Side-chain substitutions in a minibinder for a HEAT repeat-containing protein

The target is a HEAT repeat-containing protein from Sphingomonadales.

Target sequence: MASVKFKLVIEVDGAECFNEELGSECVSGLTGRLQDIEENKDLFGYLAQCASSEVRTDIAYKDNLNEETVELLSQDASIEVRRRLCGQTPFREWASTELLLEYIGADIECAKTIAGSVGDYNNADANKVAIELCKHSDPDVRNALAGSWGAPKKFVKQLLSDPDASVRASAKRTLD

Starting binder sequence: MPRHPSFLRGDAPTIRIKLIADRAAATDEDIDEAVDALSVLSAEVDVEDTDDGLVIVSGDIPLQ

Folding the sequences together gives this model.
Amino acid sequence: MASVKFKLVIEVDGAECFNEELGSECVSGLTGRLQDIEENKDLFGYLAQCASSEVRTDIAYKDNLNEETVELLSQDASIEVRRRLCGQTPFREWASTELLLEYIGADIECAKTIAGSVGDYNNADANKVAIELCKHSDPDVRNALAGSWGAPKKFVKQLLSDPDASVRASAKRTLD
Amino acid sequence: MPRHPSFLRGDAPTIRIKLIADRAAATDEDIDEAVDALSVLSAEVDVEDTDDGLVIVSGDIPLQ
């Protein structure tokens, strides 16, 4: 059974900027299936401006985002876009300390993601971020930090005395 | 420093997405699936048969 093959074409201001042949099983979830390659960085920048938050969430998952695209998505109105973006490499390489602190204060799921890999945010001060994560009111956030083997060890040690039993247990496992 | 919205949006482009296939190879169900896929992206999806035997399912992507 030969499947029908759709060619996907995207035009910007009437000029074709993207052309790829799709198999029939690829029609569903089009933007999620776009190849994550450097040649598509400009296309991802255009699609990051799509009115559909589902599309913008798919773009937030890409590794090949230019800085302008990362910055745009980092301020997206949809929390789902920001949740998807905040654990991805382009964001981790770009995000400042101040931006991470805003994310941590704004959303528990973002805070957990940041806590779990705090040492991988390469444009931010991991110590300043970990200080705020240790003080977070939600024990699931403190627990994610306690289980983070890349976190500065002094903060994991501090969590050995955390009021939450699960946080203490996670800190103990990480340090042994 | 926060970026000013006008720098990000400038003169916003128009973006049109098309799914193009050989009309003879595409069943009505294939075309319906293409319409459904684009309807997530576009408020108005057009279906056009061309003189050279293609079907084009297309729509504009609205930007925010």
């Amino acid at each position: 059974m030969a499947s029908v093959k759709f060619k996907l074409v995207i035009e910007v201001d009437g000029a074709e900027c993207f052309n790829e042949e799709l198999g029939s099983e690829c029609v569903s979830g089009l933007t999620g299936r776009l190849q994550d390659i450097e040649e598509n960085k400009d296309l991802f920048g255009y699609l990051a401006q799509c009115a559909s938050s589902e599309v913008r969430t798919d773009i937030a998952y890409k590794d090949n985002l230019n800085e302008e695209t990362v910055e745009l998505l980092s301020q997206d109105a949809s929390i789902e876009v920001r949740r998807r973006l905040c654990g991805q490499t382009p964001f981790r390489e770009w995000a400042s300390t101040e931006l991470l602190l805003e994310y941590i204060g704004a959303d528990i799921e973002c805070a957990k993601t940041i806590a779990g890999s705090v040492g991988d945010y390469n444009n931010a001060d991991a110590n300043k971020v970990a200080i705020e994560l240790c003080k977070h009111s939600d024990p699931d956030v403190r627990n994610a930090l306690a289980g983070s083997w890349g976190a500065p060890k002094k903060f994991v040690k501090q969590l050995l005395s955390d009021p939450d039993a699960s946080v203490r247990a996670s800190a103990k496992r990480t340090l042994d | 420093m926060p970026r000013h919205p006008s720098f990000l949006r400038g003169d916003a482009p128009t973006i049109r997405i098309k799914l193009i296939a050989d009309r003879a190879a595409a069943t009505d169900e294939d075309i319906d699936e293409a319409v459904d896929a684009l309807s997530v992206l576009s408020a108005e999806v057009d279906v056009e048969d061309t003189d050279d035997g293609l079907v084009i399912v297309s729509g504009d992507i609205p930007l925010q």

All structures and binding effects described here are computed predictions, with no experimental measurements behind them.

1. What does Ile17Tyr, in the binder's first strand, do to predicted binding? Prediction: It stays about the same. Ile17 packs against target Leu8 and Ile10. Tyrosine keeps these contacts, reaches target Leu30 and Leu47, and hydrogen-bonds to target Thr31, while binder Ile15 also picks up Leu47. The site seems to have room for a ring, but the added contacts bring no clear benefit, so the starting design remains the running best.

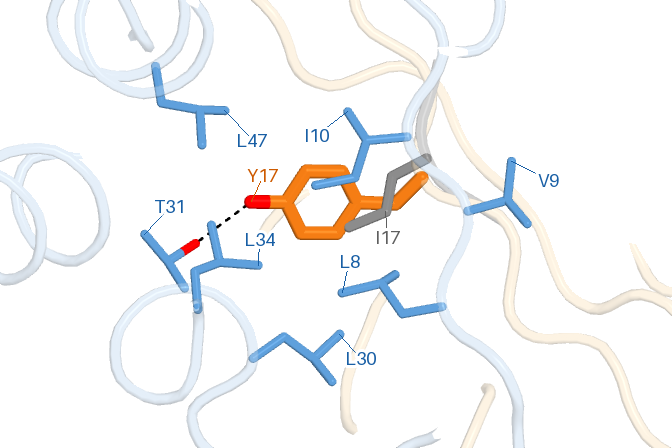
Ile17Tyr near target Leu8, Ile10, Leu30, Thr31 and Leu47, with the old side chain gray, the new one orange and target residues blue. The close-ups each come from a single predicted structure, whose polar contacts are dashed; the discussion ignores those that don't recur across predictions.

2. How does a candidate with the loop substitutions Arg3Ala and Pro13Ile compare? Prediction: It ranks level with the running best. Arg3 only grazes target Glu68, and alanine makes no lasting contact. Pro13 rests on target Val12 and Tyr46, whereas isoleucine keeps just Tyr46. Hydrophobic packing on that ring survives, and the lost contacts appear to matter little.

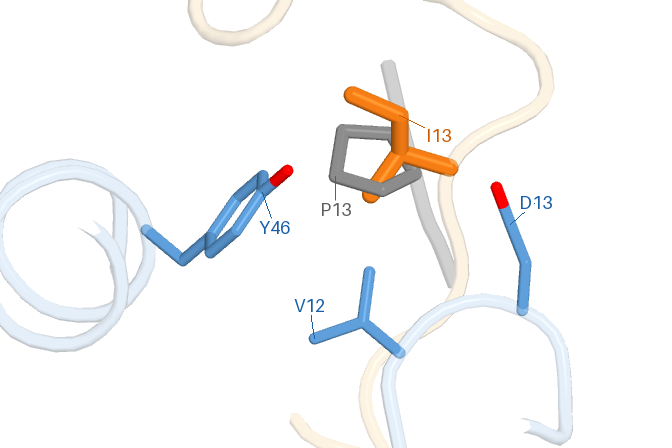
Pro13Ile with target Val12, Asp13 and Tyr46.

3. What follows from Arg3Tyr, near the binder's N-terminus? Prediction: Predicted affinity is essentially unchanged. The faint contact with target Glu68 disappears and the tyrosine finds no stable partner, although elsewhere binder Asp30 now touches target Phe6. Position 3 probably lies too far out for its side chain to count.

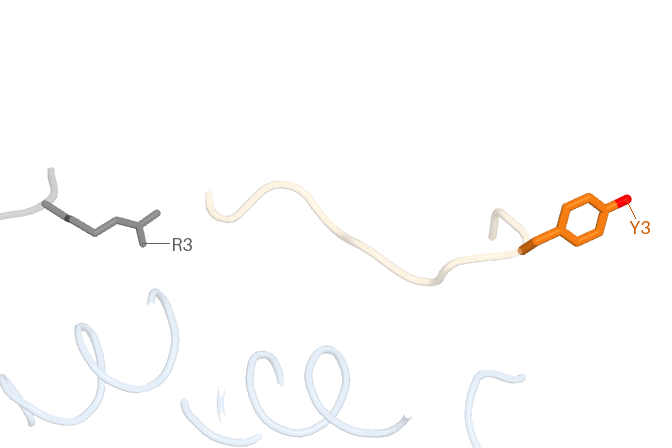
Arg3Tyr, with the old binder overlaid on the new pose and no target residue near enough to draw.

4. How do Asp30Tyr and Ala37Leu, both in the binder's first helix, fare together? Prediction: The candidate is less likely to bind, by the model. In the running best, Asp30 lies against target Val4 and Ala37 against target Val27. With both enlarged, the model cannot place the binder reliably, so there are no new contacts to interpret. Crowding is a possible cause, but neither substitution can be singled out.

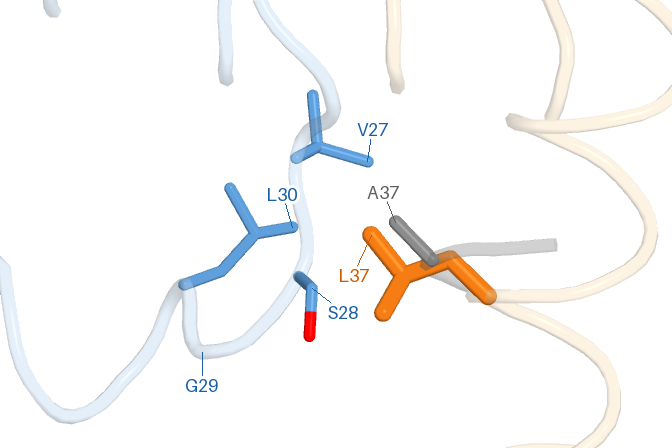
Ala37Leu with target Val27, Ser28, Gly29 and Leu30.

5. What is the effect of Pro62Tyr in the binder's C-terminal loop? Prediction: The predicted effect is neutral. Proline and tyrosine both pack on target Ala51 and form a backbone hydrogen bond with it, while binder Ile17 loses touch with target Leu8. A main-chain bond can survive a change of side chain, which may explain the tolerance here.

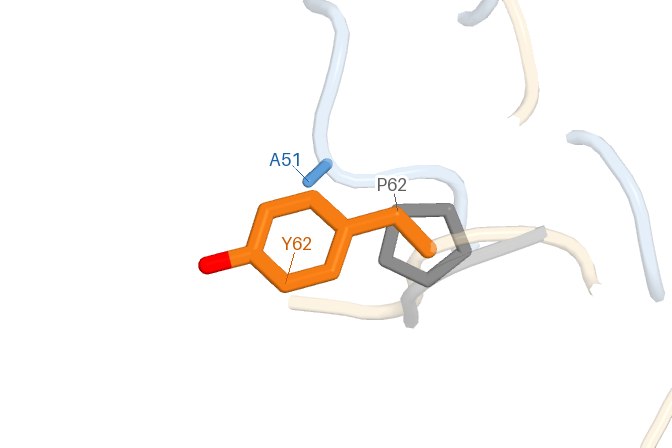
Pro62Tyr beside target Ala51.

6. Where does a candidate with Ile15Leu and Lys18Arg, both in the first strand, rank? Prediction: It ranks about the same as the running best. Leucine keeps Ile15's packing on target Tyr46 and adds target Val12. Arginine retains Lys18's backbone bond to target Val9 and salt bridge to target Glu11, with its packing shifting from Glu11 to Val9. Binder Val40 also meets target Glu54. Both substitutions conserve the original chemistry, which fits the outcome.

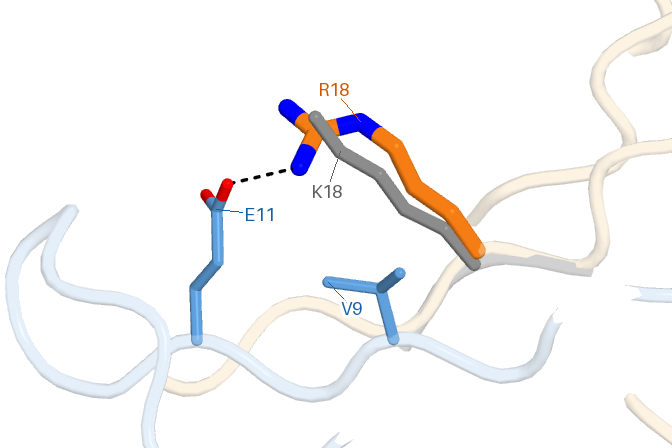
Lys18Arg with target Val9 and Glu11.

7. What happens with Thr14Tyr, just before the first strand, and Leu19Val, within it? Prediction: Predicted binding is weaker. Tyrosine keeps the backbone pairing with target Asp13 but loses Thr14's additional hydrogen bond to it. Leu19 reaches target Phe6, Leu8 and Leu30, whereas the shorter valine reaches only Phe6. New contacts of binder Ala25 with target Val4 and binder Asp30 with Phe6 do not compensate. Poorer filling of this hydrophobic patch is a plausible cause, though position 14 may contribute.

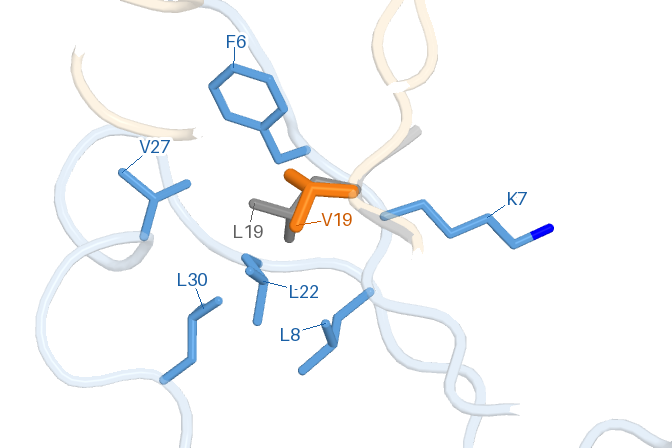
Leu19Val among target Phe6, Leu8, Leu22, Val27 and Leu30.

8. How does the model judge Ala37Glu in the first helix? Prediction: The candidate is about as likely to bind as the running best. Alanine touches only target Val27. Glutamate extends to target Ser28 and Leu30 and hydrogen-bonds to the backbone of target Gly29 and Leu30, while binder Asp30 gains target Phe6. The cost of taking a carboxylate out of water may cancel these gains. Size alone is evidently no obstacle at position 37.

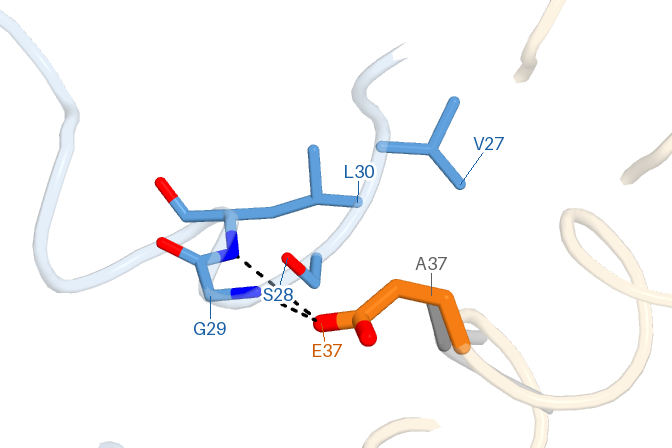
Ala37Glu with target Val27, Ser28, Gly29 and Leu30.

9. What comes of Arg16Trp and Ala21Trp, both in the first strand? Prediction: The candidate ranks worse. Arg16 pairs through its backbone with target Glu11, and Ala21 sits against target Phe6. With both tryptophans present, no dependable binding arrangement emerges. Bulky rings might disturb the pairing of binder and target strands, but the result cannot show which one is responsible.

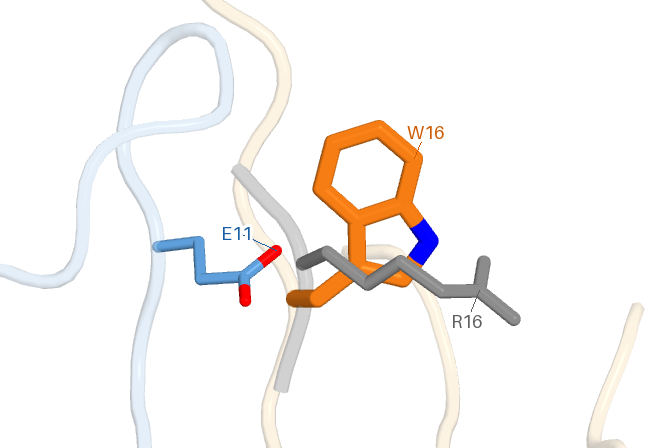
Arg16Trp beside target Glu11, with the candidate overlaid on the earlier design's pose.

10. What do Ile20Val, in the first strand, and Ile61Val, in the C-terminal loop, do? Prediction: Predicted affinity holds steady. Val20 keeps the backbone bond to target Lys7 but gives up isoleucine's packing on target Val9. Val61 still rests on target Cys50, and binder Ile17 loses target Leu8. The trimmed methyl groups seem dispensable, and the starting design is still the running best.

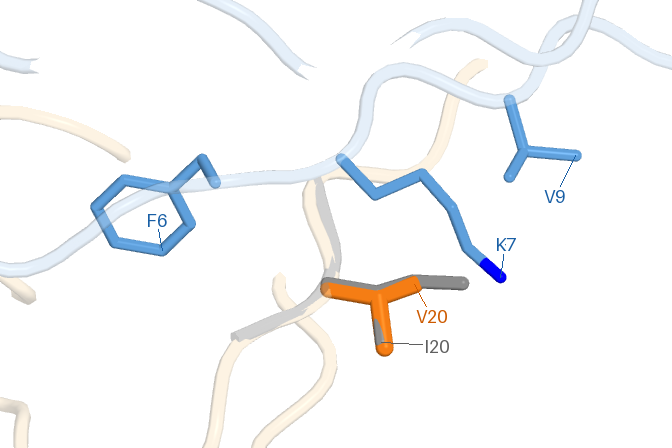
Ile20Val with target Phe6, Lys7 and Val9.

11. How does Leu41Phe, in the first helix, affect the design? Prediction: Predicted affinity rises sharply. Leu41 packs on target Thr31 and Val55. Phenylalanine holds both and also reaches target Leu30, which binder Ala37 now touches too. The broad, nonpolar ring probably fills a hydrophobic hollow that leucine leaves partly empty. As the only substitution, it earns the credit, and this candidate becomes the running best.

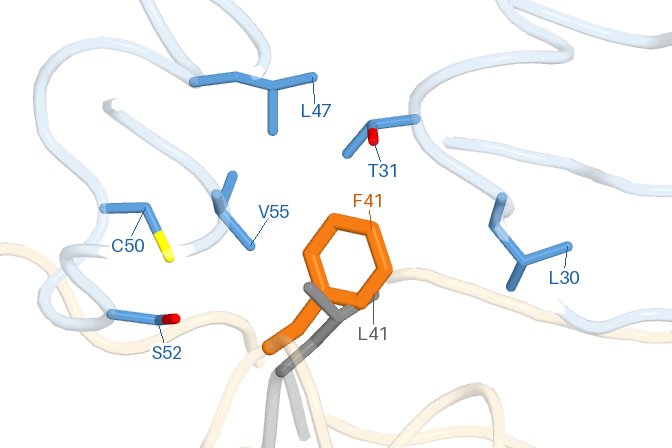
Leu41Phe among target Leu30, Thr31, Leu47, Cys50, Ser52 and Val55.

12. What does Phe41Met do at the same helix position? Prediction: Predicted binding is much weaker. Methionine keeps target Leu30 and Val55 but loses target Thr31, and binder Ile15 loses target Val12. Being hydrophobic and reaching Leu30 are apparently not enough. A slender, flexible chain probably fills the space less well than a rigid ring, and Phe41 stays.

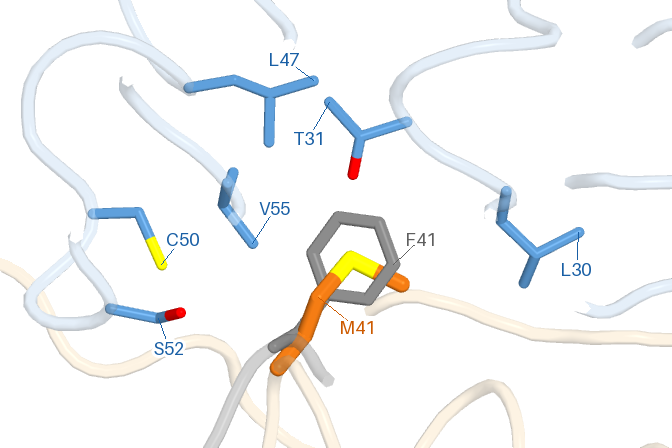
Phe41Met among target Leu30, Thr31, Leu47, Cys50, Ser52 and Val55.

13. How does a candidate with Ser6Asn, in the N-terminal loop, and Phe41His compare? Prediction: It ranks far worse. Ser6 merely brushes target Glu68, and asparagine has no persistent contact. Histidine keeps target Val55 but loses Leu30 and Thr31. Binder Ile17 also parts from target Leu8 and Ile10, and binder Ile15 from target Val12, which binder Pro13 now touches. The smaller, polar ring in a largely nonpolar site is the likelier cause, though it is not tested alone.

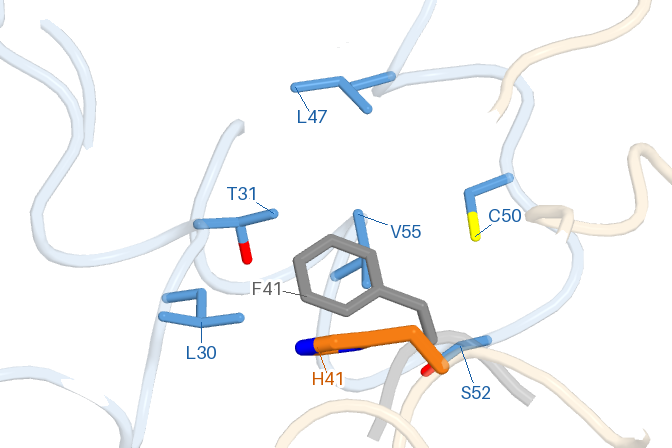
Phe41His among target Leu30, Thr31, Leu47, Cys50, Ser52 and Val55.

14. What is the result of Pro13Leu, in the loop before the first strand, with Arg16Asn, in that strand? Prediction: The predicted effect is positive. Leucine packs on target Tyr46, as proline does, and asparagine keeps arginine's backbone bond to target Glu11. These unchanged contacts do not explain the gain, and neither substitution can claim it alone. Both are carried forward with Phe41 in the new running best.

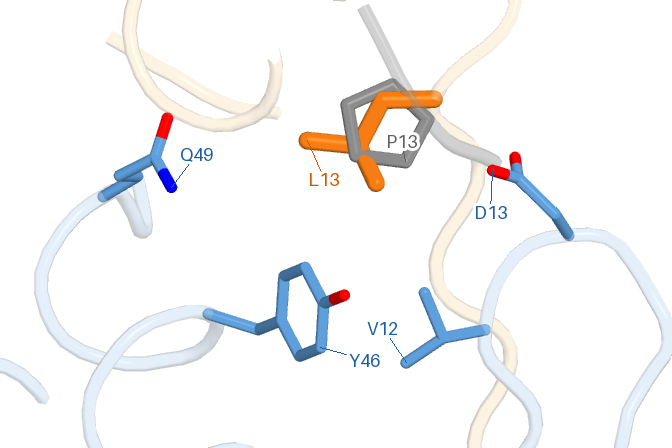
Pro13Leu with target Val12, Asp13, Tyr46 and Gln49.

15. How do Asn16Lys, in the first strand, and Val40Ser, in the first helix, fare? Prediction: Predicted affinity falls steeply. Lysine preserves the backbone bond to target Glu11. Serine retains the backbone-mediated hydrogen bond to target Ser52 but loses Val40's packing on target Glu54. That loss may matter, as may the return of a long, positive side chain to position 16, and the two effects cannot be separated.

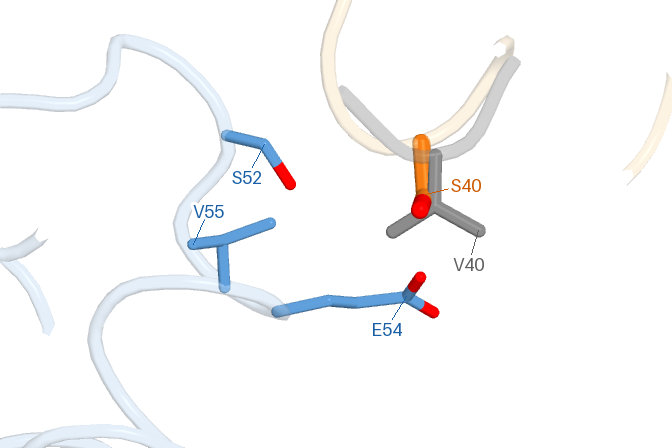
Val40Ser with target Ser52, Glu54 and Val55.

16. What happens with Ala12Ile, in a loop, and Leu19Ile, in the first strand? Prediction: The model finds this candidate less likely to bind. Either residue at position 12 only skims target Asp13. Ile19 keeps target Phe6 but loses Leu8 and Leu30, while binder Leu13 loses target Tyr46 and binder Ala34 loses Phe6. The echo of Leu19Val suggests that side chains branching close to the backbone lack leucine's reach, although both results involve a second substitution.

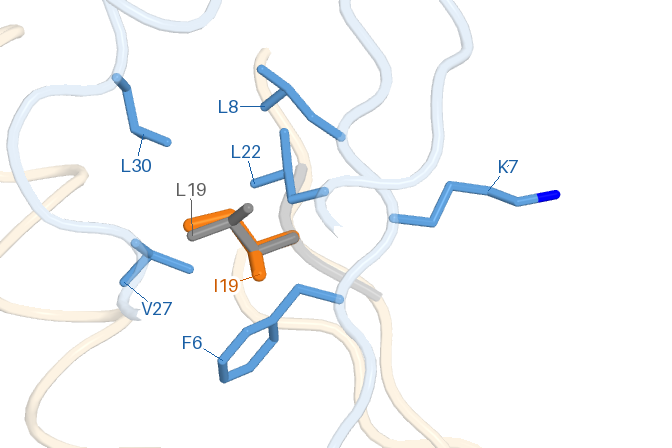
Leu19Ile among target Phe6, Leu8, Leu22, Val27 and Leu30.

17. What does Ala21Glu, in the first strand, do to predicted affinity? Prediction: It falls. Alanine packs only on target Phe6, while glutamate also touches target Val4 and Lys5 and hydrogen-bonds to the Lys5 backbone. The extra contacts may not repay the cost of placing a large, charged group beside nonpolar side chains. Together with the Ala21Trp candidate, this suggests that a small residue suits the position.

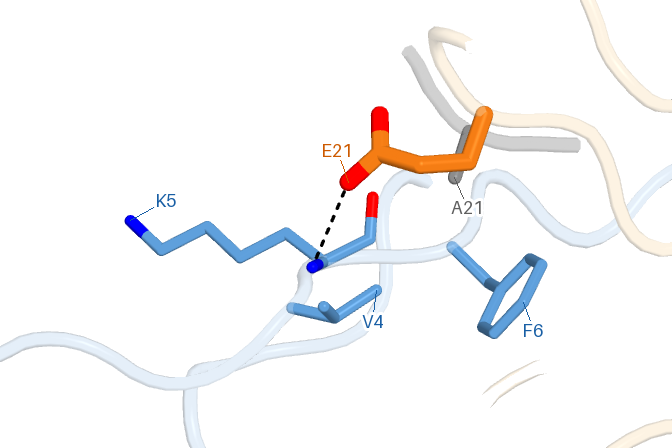
Ala21Glu with target Val4, Lys5 and Phe6.

18. Where does a candidate with His4Leu, near the N-terminus, and Val40Arg, in the first helix, rank? Prediction: It is roughly level with the running best. Position 4 has no consistent target contact before or after. Arg40 keeps the hydrogen bond to target Ser52 and replaces valine's packing on target Glu54 with a salt bridge. Either way of engaging Glu54 seems adequate, and neither substitution is kept.

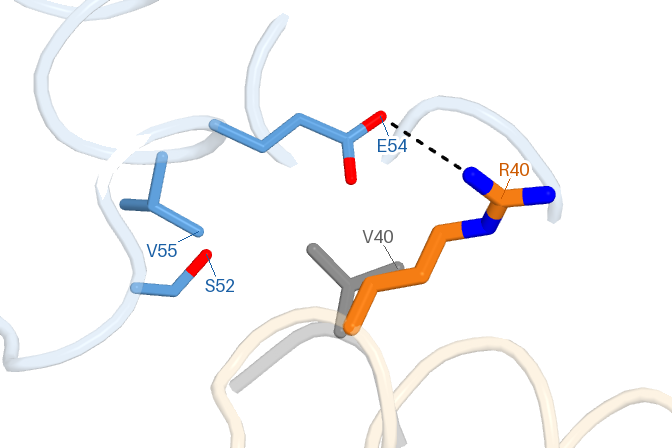
Val40Arg with target Ser52, Glu54 and Val55.

19. What is the effect of Leu63His in the C-terminal loop? Prediction: The predicted effect is strongly negative. Both residues pack on target Gln49, so the contacts do not account for the drop. One possibility is that nonpolar leucine seats this end of the binder better than a polar ring can. The running best keeps Leu63.

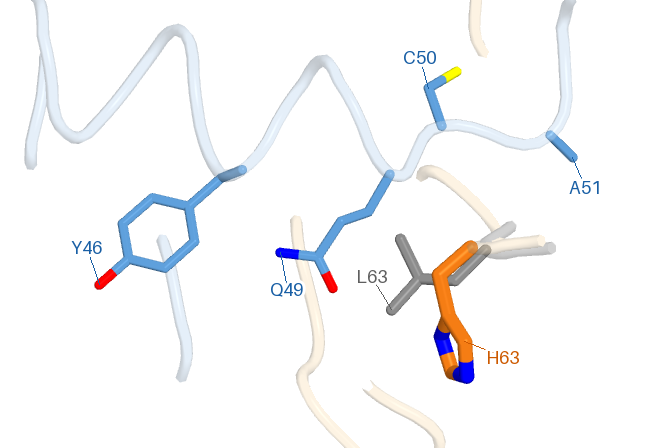
Leu63His with target Tyr46, Gln49, Cys50 and Ala51.

The overall best is candidate 14, which carries Pro13Leu, Arg16Asn and Leu41Phe. It ranks far better than the starting design, and its interface is predicted with confidence.

Final binder sequence: MPRHPSFLRGDALTINIKLIADRAAATDEDIDEAVDALSVFSAEVDVEDTDDGLVIVSGDIPLQ

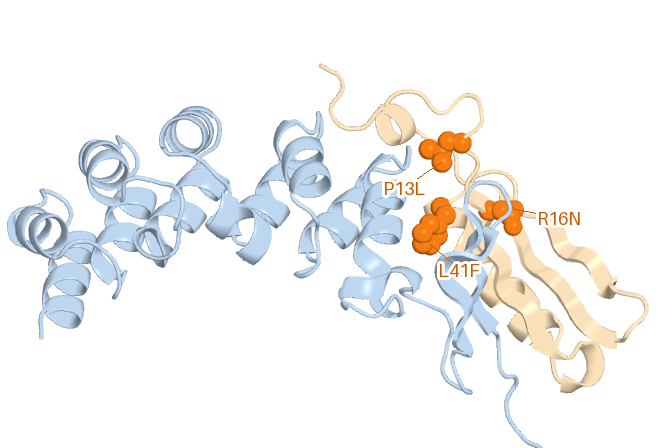
The final complex, with the target pale blue, the binder pale orange and side chains that differ from the start shown as orange spheres.

For this target, the predictions favor backbone pairing supported by well-fitted hydrophobic side chains. Binder positions 14, 16, 18 and 20 pair with target Asp13, Glu11, Val9 and Lys7, and lysine or arginine at 18 adds a salt bridge to Glu11. The clearest preference is for phenylalanine at binder position 41, against target Leu30, Thr31 and Val55. Leucine appears best at 19, spanning target Phe6, Leu8 and Leu30, and alanine at 21, against Phe6. Hydrophobic residues at 15 and 17 cover target Tyr46, Leu8 and Ile10, with some freedom in shape. Leu13 and Asn16 are favored as a pair, and valine or arginine at 40 engages target Glu54. At the C-terminus, binder positions 62 and 64 bond to the backbone of target Ala51 and Gln49, with leucine preferred between them.

The predictions argue against methionine at binder position 41, glutamate at 21 and histidine at 63. With less certainty, because they come from paired substitutions, they also disfavor histidine at 41, valine or isoleucine at 19, Lys16 with Ser40, Tyr30 with Leu37, and Trp16 with Trp21. Added hydrogen bonds at 17, 21 and 37 bring no predicted gain, so the fit of a side chain looks like a better guide than how much of the target it touches.